# Swaps in a minibinder against a GFA family protein

A phenylalanine on one strand of the target, a GFA family protein from a Chloroflexota bacterium, lay against the first helix of an 88-residue minibinder. The structures were computed, and so was every verdict on whether a swap strengthened, weakened or maintained binding; nothing was measured.

Target sequence: MQLAGSCFCGAVRFTVGTRTPYPYRRCYCARCRKTAGGTGAAANLLAQASTLAVEGAEALTEYAAPDATRTRFCSRCGSAVYLTIDSVTDFVYPFASAVDTPLPEPPERVHVFTGDAPAWANPPSSPTDLTVERNTNESIEGWHRRKGLLDGGRG

Starting binder: GEEVKEFVEEEVLELKQNAFQYSFEEKKLFPEFIKLVKATNGNPSEEQVEEIMEKVEEHAEEEGAEDSELFKAIMDLLKELMELLKSQ

Predicted starting complex, target first:
Amino acid sequence: MQLAGSCFCGAVRFTVGTRTPYPYRRCYCARCRKTAGGTGAAANLLAQASTLAVEGAEALTEYAAPDATRTRFCSRCGSAVYLTIDSVTDFVYPFASAVDTPLPEPPERVHVFTGDAPAWANPPSSPTDLTVERNTNESIEGWHRRKGLLDGGRG
Amino acid sequence: GEEVKEFVEEEVLELKQNAFQYSFEEKKLFPEFIKLVKATNGNPSEEQVEEIMEKVEEHAEEEGAEDSELFKAIMDLLKELMELLKSQ
Repeated sequence: MQLAGSCFCGAVRFTVGTRTPYPYRRCYCARCRKTAGGTGAAANLLAQASTLAVEGAEALTEYAAPDATRTRFCSRCGSAVYLTIDSVTDFVYPFASAVDTPLPEPPERVHVFTGDAPAWANPPSSPTDLTVERNTNESIEGWHRRKGLLDGGRG
Repeated sequence: GEEVKEFVEEEVLELKQNAFQYSFEEKKLFPEFIKLVKATNGNPSEEQVEEIMEKVEEHAEEEGAEDSELFKAIMDLLKELMELLKSQ
């Protein structure tokens, strides 16, 4: 599936391919919340780094965290568009908030690092949601495969 | 051989998918694990797997990450890899 995304002002635009288009994973850790979690959590997609194409790269800047995670954002409007990690060249991690392509509705949401969630964030609860205080070890592709939701990749 | 290399490639790729989450809990554990596996060209011997396990355990203790989901996933991977190697 091809994704198209942009910053708010339109100076930065990107396209990237994914096999895992469901934005099911919601992260409440302080980094994710402060980066793109306007209501307490951010969601990132897993996308193929080799397919990433960026227009307006002169307006694309970054914050490089000590753990080598790089938040890529627009220098004109501040919109965070995707993450990269120096030790991981296979993938980029678009923020679901920056994706303009309609994303499919996940049948389940997984709320992670809810132990770091501020009181006002109140992660939604429902029979189809999983809430964990810290992380899980299931991969994004593994979750999609288990749910039968992989897009054209693994069968 | 080839079966070992495929196993390592697949399992490391699975860990990489959530790597953006690891930095919160696992300060340097993930990059160090990737470095150790890369040094074997993705095809470690039994002795190399034992060395990697020892180094990963040492780094996890130093970083305070012994109870993290990442540390558990790495150790499970290495244990499964050891079983595969013994079956060759």

That phenylalanine, F91, met binder residues L13, K16 and Q17, while the target's stretch from R134 to E141 offered polar side chains and backbone groups. Each variant was made from, and compared with, the best design so far, called the incumbent. Swaps always refer to the binder.

## K16R/E69Q

K16R/E69Q ranked far worse than the starting design and was dropped. In helix 1, K16 had lain against target V88 and F91 and formed a salt bridge with D90; E69, in helix 4, had touched target T136. The variant could not be placed reliably, so keeping the positive charge at 16 was not enough in this pair.

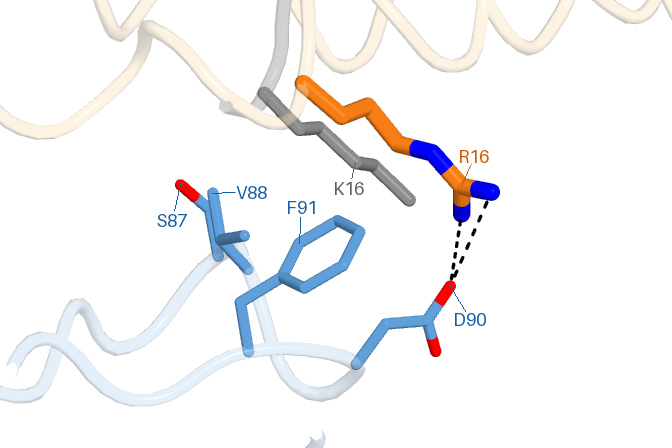
K16R, with the old side chain in gray, the new in orange, and target V88, D90 and F91 in blue. Here and below, any dashes link polar atoms that lie close in one sampled model; the description keeps to bonds found in a majority of the models.

## Q17L/N18S

The model found Q17L/N18S much less likely to bind. Both helix 1 amides had hydrogen-bonded to the target backbone, Q17 at I140 and E141, and N18 at E138 and I140. No dependable pose emerged. Leucine's side chain cannot form such bonds, and serine may have been too short.

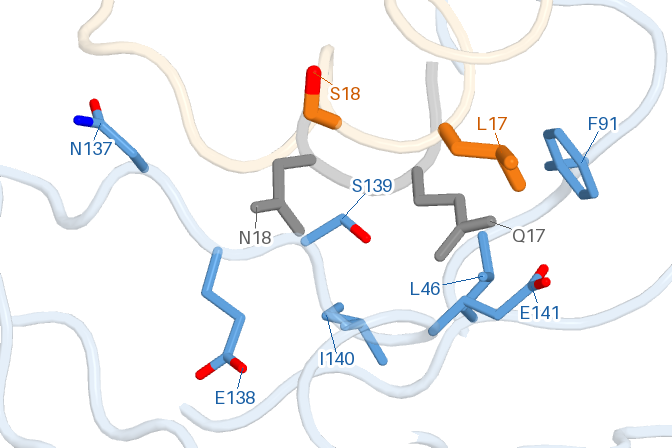
Q17L/N18S beside target L46, F91 and N137 through E141.

## K16H/S23Y/A73M

Predicted affinity was far lower for K16H/S23Y/A73M, whose position on the target was uncertain. Histidine, shorter than lysine and mostly neutral, probably could not sustain the salt bridge to target D90. However, the loop residue S23 had hydrogen-bonded to target R31 and D67, and A73 in helix 4 had grazed target N137, so added bulk there may also have mattered.

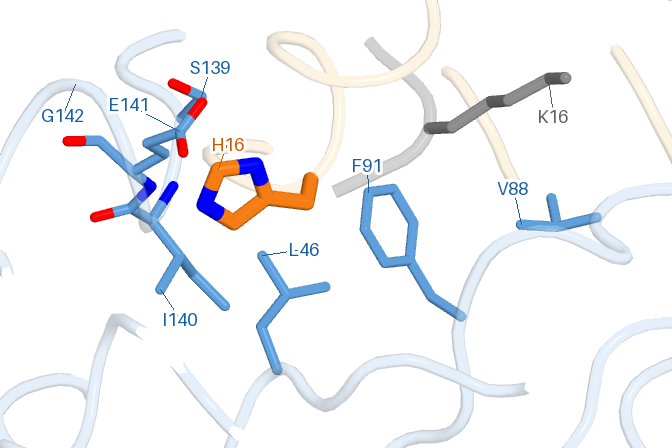
K16H laid onto the earlier design's pose, near target V88, F91 and E141.

## K16D/S23Y

K16D/S23Y was expected to hurt badly, and the starting design remained the incumbent. No reliable complex was predicted. Aspartate at 16 would face the like charge of target D90, a plausible penalty, although its effect could not be separated from that of the tyrosine.

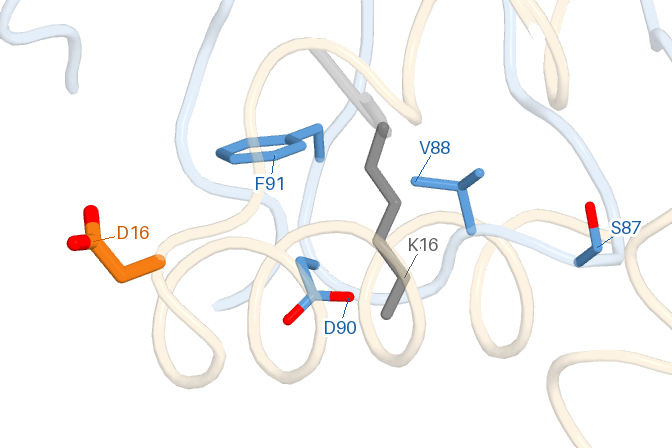
K16D laid onto the earlier design's pose, with target V88, D90 and F91.

## F20P/F24S

F20P/F24S ranked better and became the incumbent. Near the end of helix 1, F20 had packed against target N44, L83, Y93 and I140. Proline met I85 and Y93 and kept the backbone hydrogen bond to target R31. In helix 2, serine gave up the contacts of F24 with target C29, F113 and D116.

Elsewhere, binder N18 gained a hydrogen bond to target R25, and binder E26 to target N135. Removing the large rings may have let the binder settle differently, though neither swap was tested alone.

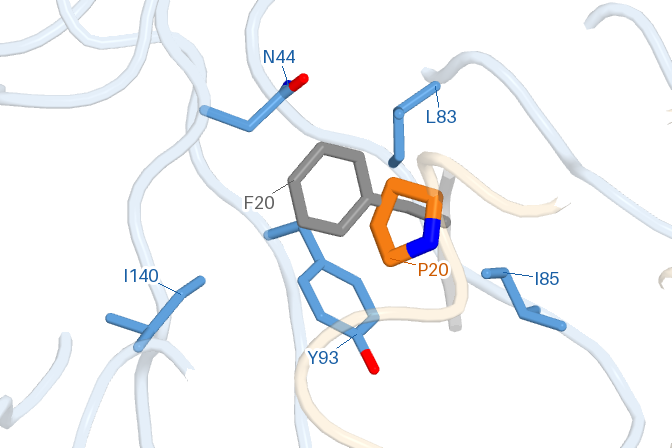
F20P among target N44, L83, I85, Y93 and I140.

## Q17V/N18Y/F30Y

With Q17V/N18Y/F30Y, modelled binding became far less likely, and no pose was trustworthy. Valine could not reproduce the hydrogen bonds of Q17, and tyrosine may have crowded the spot where N18 had bonded to target R25, N137 and E138. F30, in helix 2, had only brushed target S87 and V88.

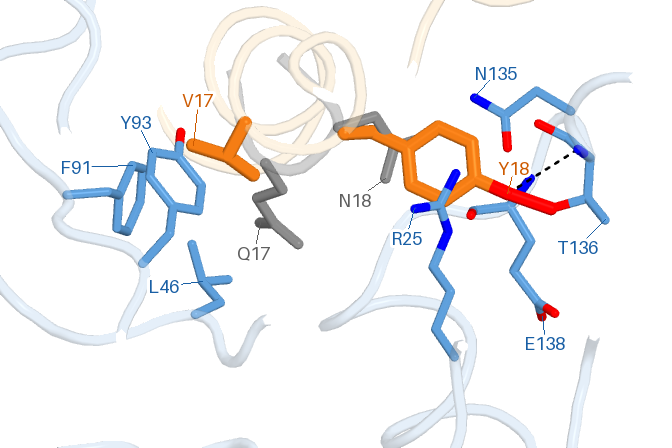
Q17V/N18Y with target R25, L46, F91 and E138.

## E14Y/F30L

E14Y/F30L ranked far below the incumbent and had no settled placement. Although near the like charge of target E141, E14 in helix 1 had made a hydrogen bond to target S139 and a salt bridge with R145. Losing its carboxylate may have cost more than any repulsion relieved; the share due to F30L was unknown.

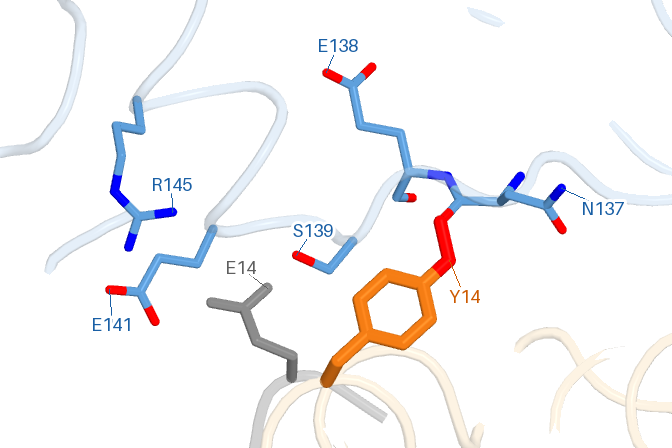
E14Y near target S139, E141 and R145.

## S23N/E69D

Predicted affinity was lower for S23N/E69D, which was not kept. S23 had skimmed target R134 and N135, whereas asparagine rested against target D67. The shorter acid at 69 moved from target N137 to bond with the backbone of N135. Binder Q21 and E26 lost their own hydrogen bonds to N135, possibly a poor trade despite new packing elsewhere.

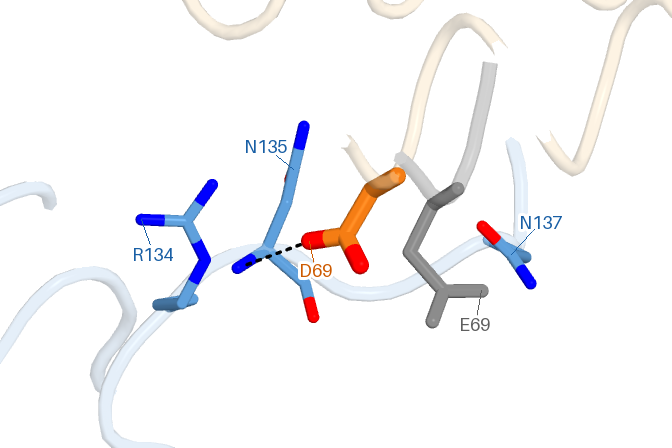
E69D beside target R134, N135 and N137.

## Q21M/E26I

By the model, Q21M/E26I was much less likely to bind. Q21, at the end of helix 1, had hydrogen-bonded to target R25 and N44, and E26 in helix 2 to target N135. The variant could not be positioned with confidence, but nonpolar replacements would plausibly leave those polar groups without partners.

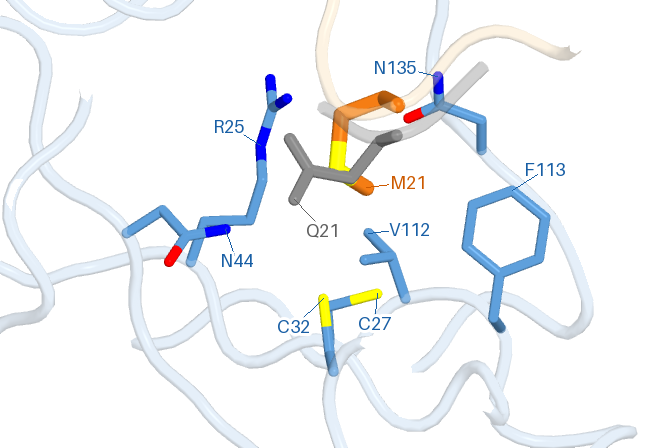
Q21M among target R25, C27, N44 and N135.

## N18W/E69Y

The ranking was far worse for N18W/E69Y, with no credible pose to inspect. N18 had bonded to target R25 and the backbone of N137 and E138, while E69 had leaned on N137. Large aromatic rings may not have fitted against this target loop.

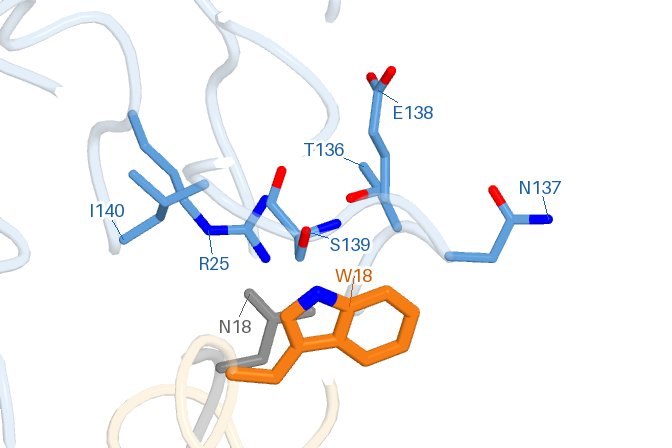
N18W with target R25 and T136 through I140.

## Q17M/P20A

Q17M/P20A was expected to hurt severely, and its placement was unresolved. Methionine has roughly glutamine's reach but lacks the amide that had engaged target S139, I140 and E141. Alanine also offered less surface than P20 had presented to target I85 and Y93. Either loss could have contributed.

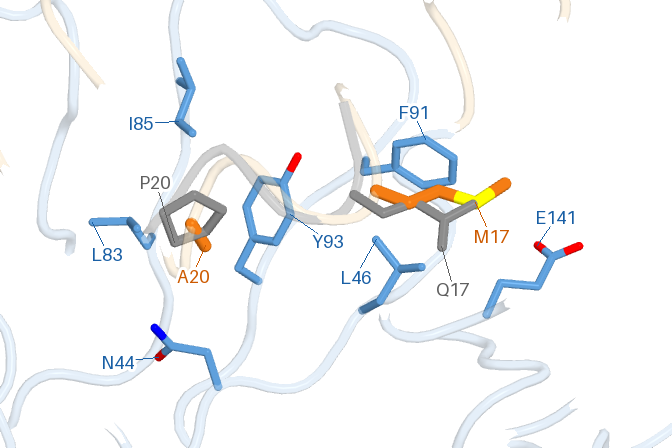
Q17M/P20A near target L46, I85, F91, Y93 and E141.

## N18Q/A19K/P31L

Computed affinity fell steeply with N18Q/A19K/P31L, and no convincing complex emerged. Glutamine's extra carbon may have misaligned the hydrogen bonds made by N18. A19 in helix 1 had lightly touched target I85, V88 and Y93, an awkward setting for a charge, and P31 in helix 2 had just reached target S87. The F20P/F24S design stayed the incumbent.

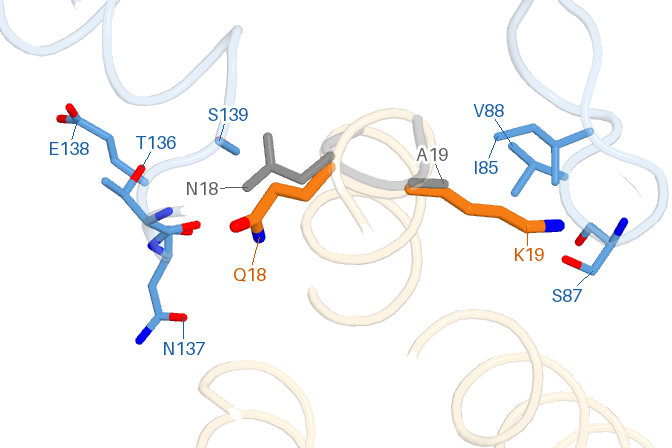
N18Q/A19K laid onto the earlier design's pose, beside target I85, V88, N137 and E138.

## K27L/P31N

K27L/P31N was more likely to bind, by the model, and was carried forward. K27 in helix 2 had formed a salt bridge with target D67 but sat near the positive target R31. Leucine removed that repulsion and packed against target D67, T69 and I85. Where proline had made only glancing contact, asparagine hydrogen-bonded to target S87 and the backbone of target D67.

Together, these gains apparently outweighed the loss of the salt bridges made by binder E14, E25 and K27, and of the hydrogen bond from binder E26.

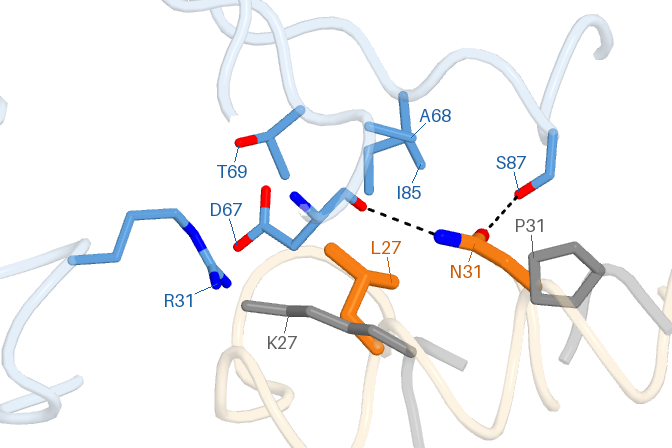
K27L/P31N with target R31, D67, T69, I85 and S87.

## Q17M/S68K

Q17M/S68K ranked far worse than the new incumbent. Methionine still packed against target L46, F91 and E141, but the hydrogen bonds to S139, I140 and E141 were gone, suggesting that packing alone was insufficient at 17. The loop swap S68K complicated that reading, since it turned a faint contact with target R134 into a meeting of positive charges.

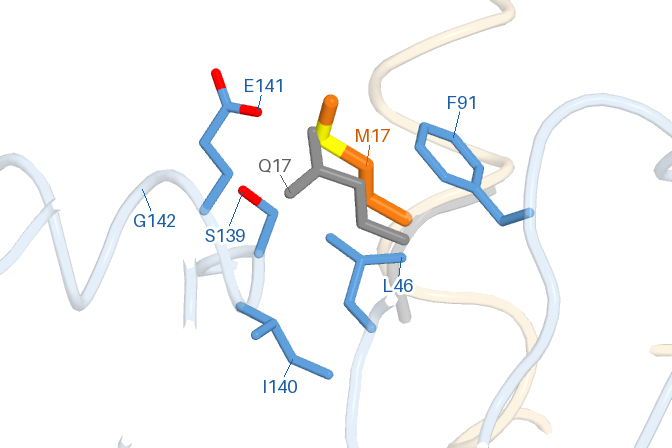
Q17M beside target L46, F91 and S139 through G142.

## L27I/K28L

L27I/K28L was expected to hurt and was set aside. Isoleucine kept contact with target D67 and T69 but lost I85, perhaps because it branches closer to the backbone. Next along helix 2, leucine at 28 lay against target D67 as lysine had. Binder N18 also lost its hydrogen bond to target R25.

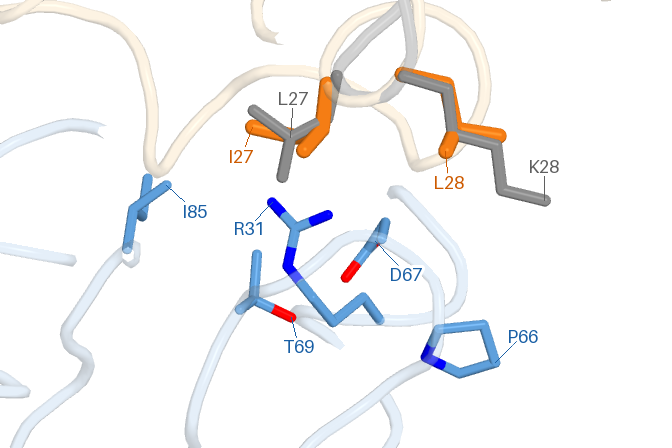
L27I/K28L near target D67, T69 and I85.

## Q21S/V49A/D76E

Predicted affinity was higher for Q21S/V49A/D76E, which took over as the incumbent. Serine retained hydrogen bonding to target R25, packed against C27 and bonded to N135 through its own backbone, while giving up target V112 and T136. Binder N18 lost its bond to R25. Positions 49 in helix 3 and 76 in helix 4 had no lasting target contact before or after, so the contacts did not explain the gain.

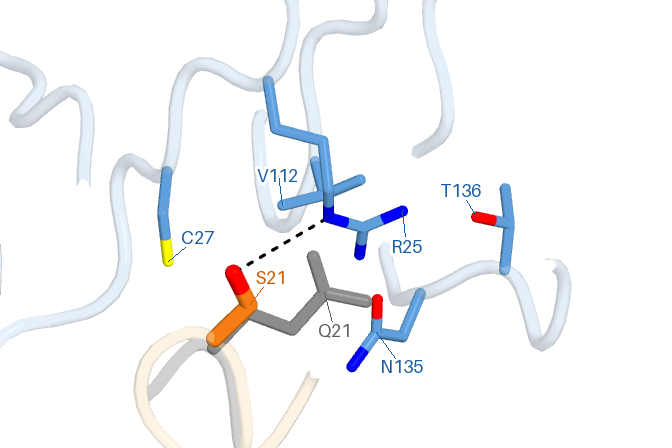
Q21S among target R25, C27, V112, N135 and T136.

## N41G/K79E

N41G/K79E ranked about level with the incumbent, which was retained. Neither loop position 41 nor position 79 in helix 4 steadily touched the target with either side chain, which probably explained why even a charge reversal made little difference.

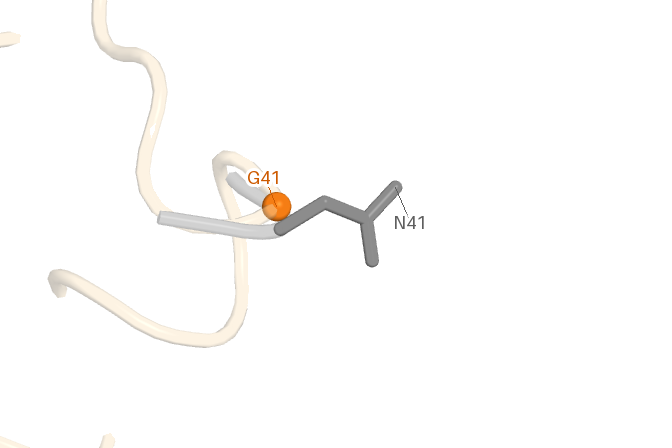
N41G, with no target residue close enough to be drawn.

## The design carrying F20P/Q21S/F24S/K27L/P31N/V49A/D76E

The best design overall combined F20P/F24S, K27L/P31N and Q21S/V49A/D76E. It ranked far better than the start, and its interface was predicted with confidence.

Final binder: GEEVKEFVEEEVLELKQNAPSYSSEELKLFNEFIKLVKATNGNPSEEQAEEIMEKVEEHAEEEGAEDSELFKAIMELLKELMELLKSQ

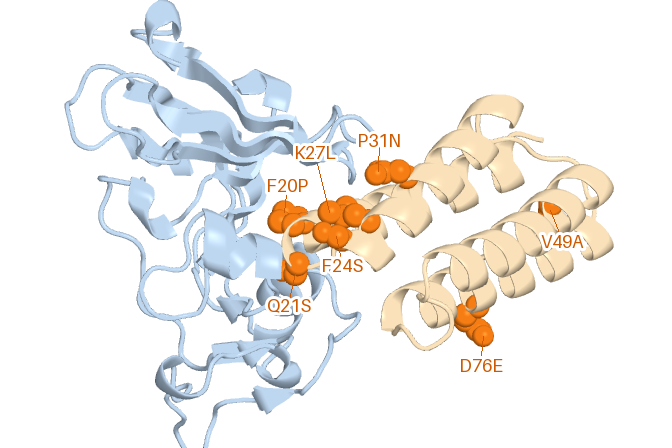
The whole final complex, with the target in pale blue, the binder in pale orange and side chains that differ from the start as orange spheres.

The predictions favored a binder whose first helix combined packing around target F91 with well-placed polar groups. Binder L13 and K16 covered that ring, with the lysine also pairing with target D90. Binder E14, Q17 and N18 hydrogen-bonded along target E138 to E141. Every variant that replaced E14, K16, Q17 or N18 ranked far worse, although each carried more than one swap.

Farther along, the favored side chains were compact: proline at 20 against target Y93, serine at 21 bonded to target R25, and serine at 24, which in the final model bonded to target D67. Helix 2 did best with leucine at 27 reaching target I85 and asparagine at 31 bridging target D67 and S87. Binder E69 added contact with target N135 and N137.

With the caution that swaps were judged in groups, the predictions argued against nonpolar residues at 17 or 21, a larger or smaller side chain at 18, extra bulk at 23, and like charges beside target D90 or R134.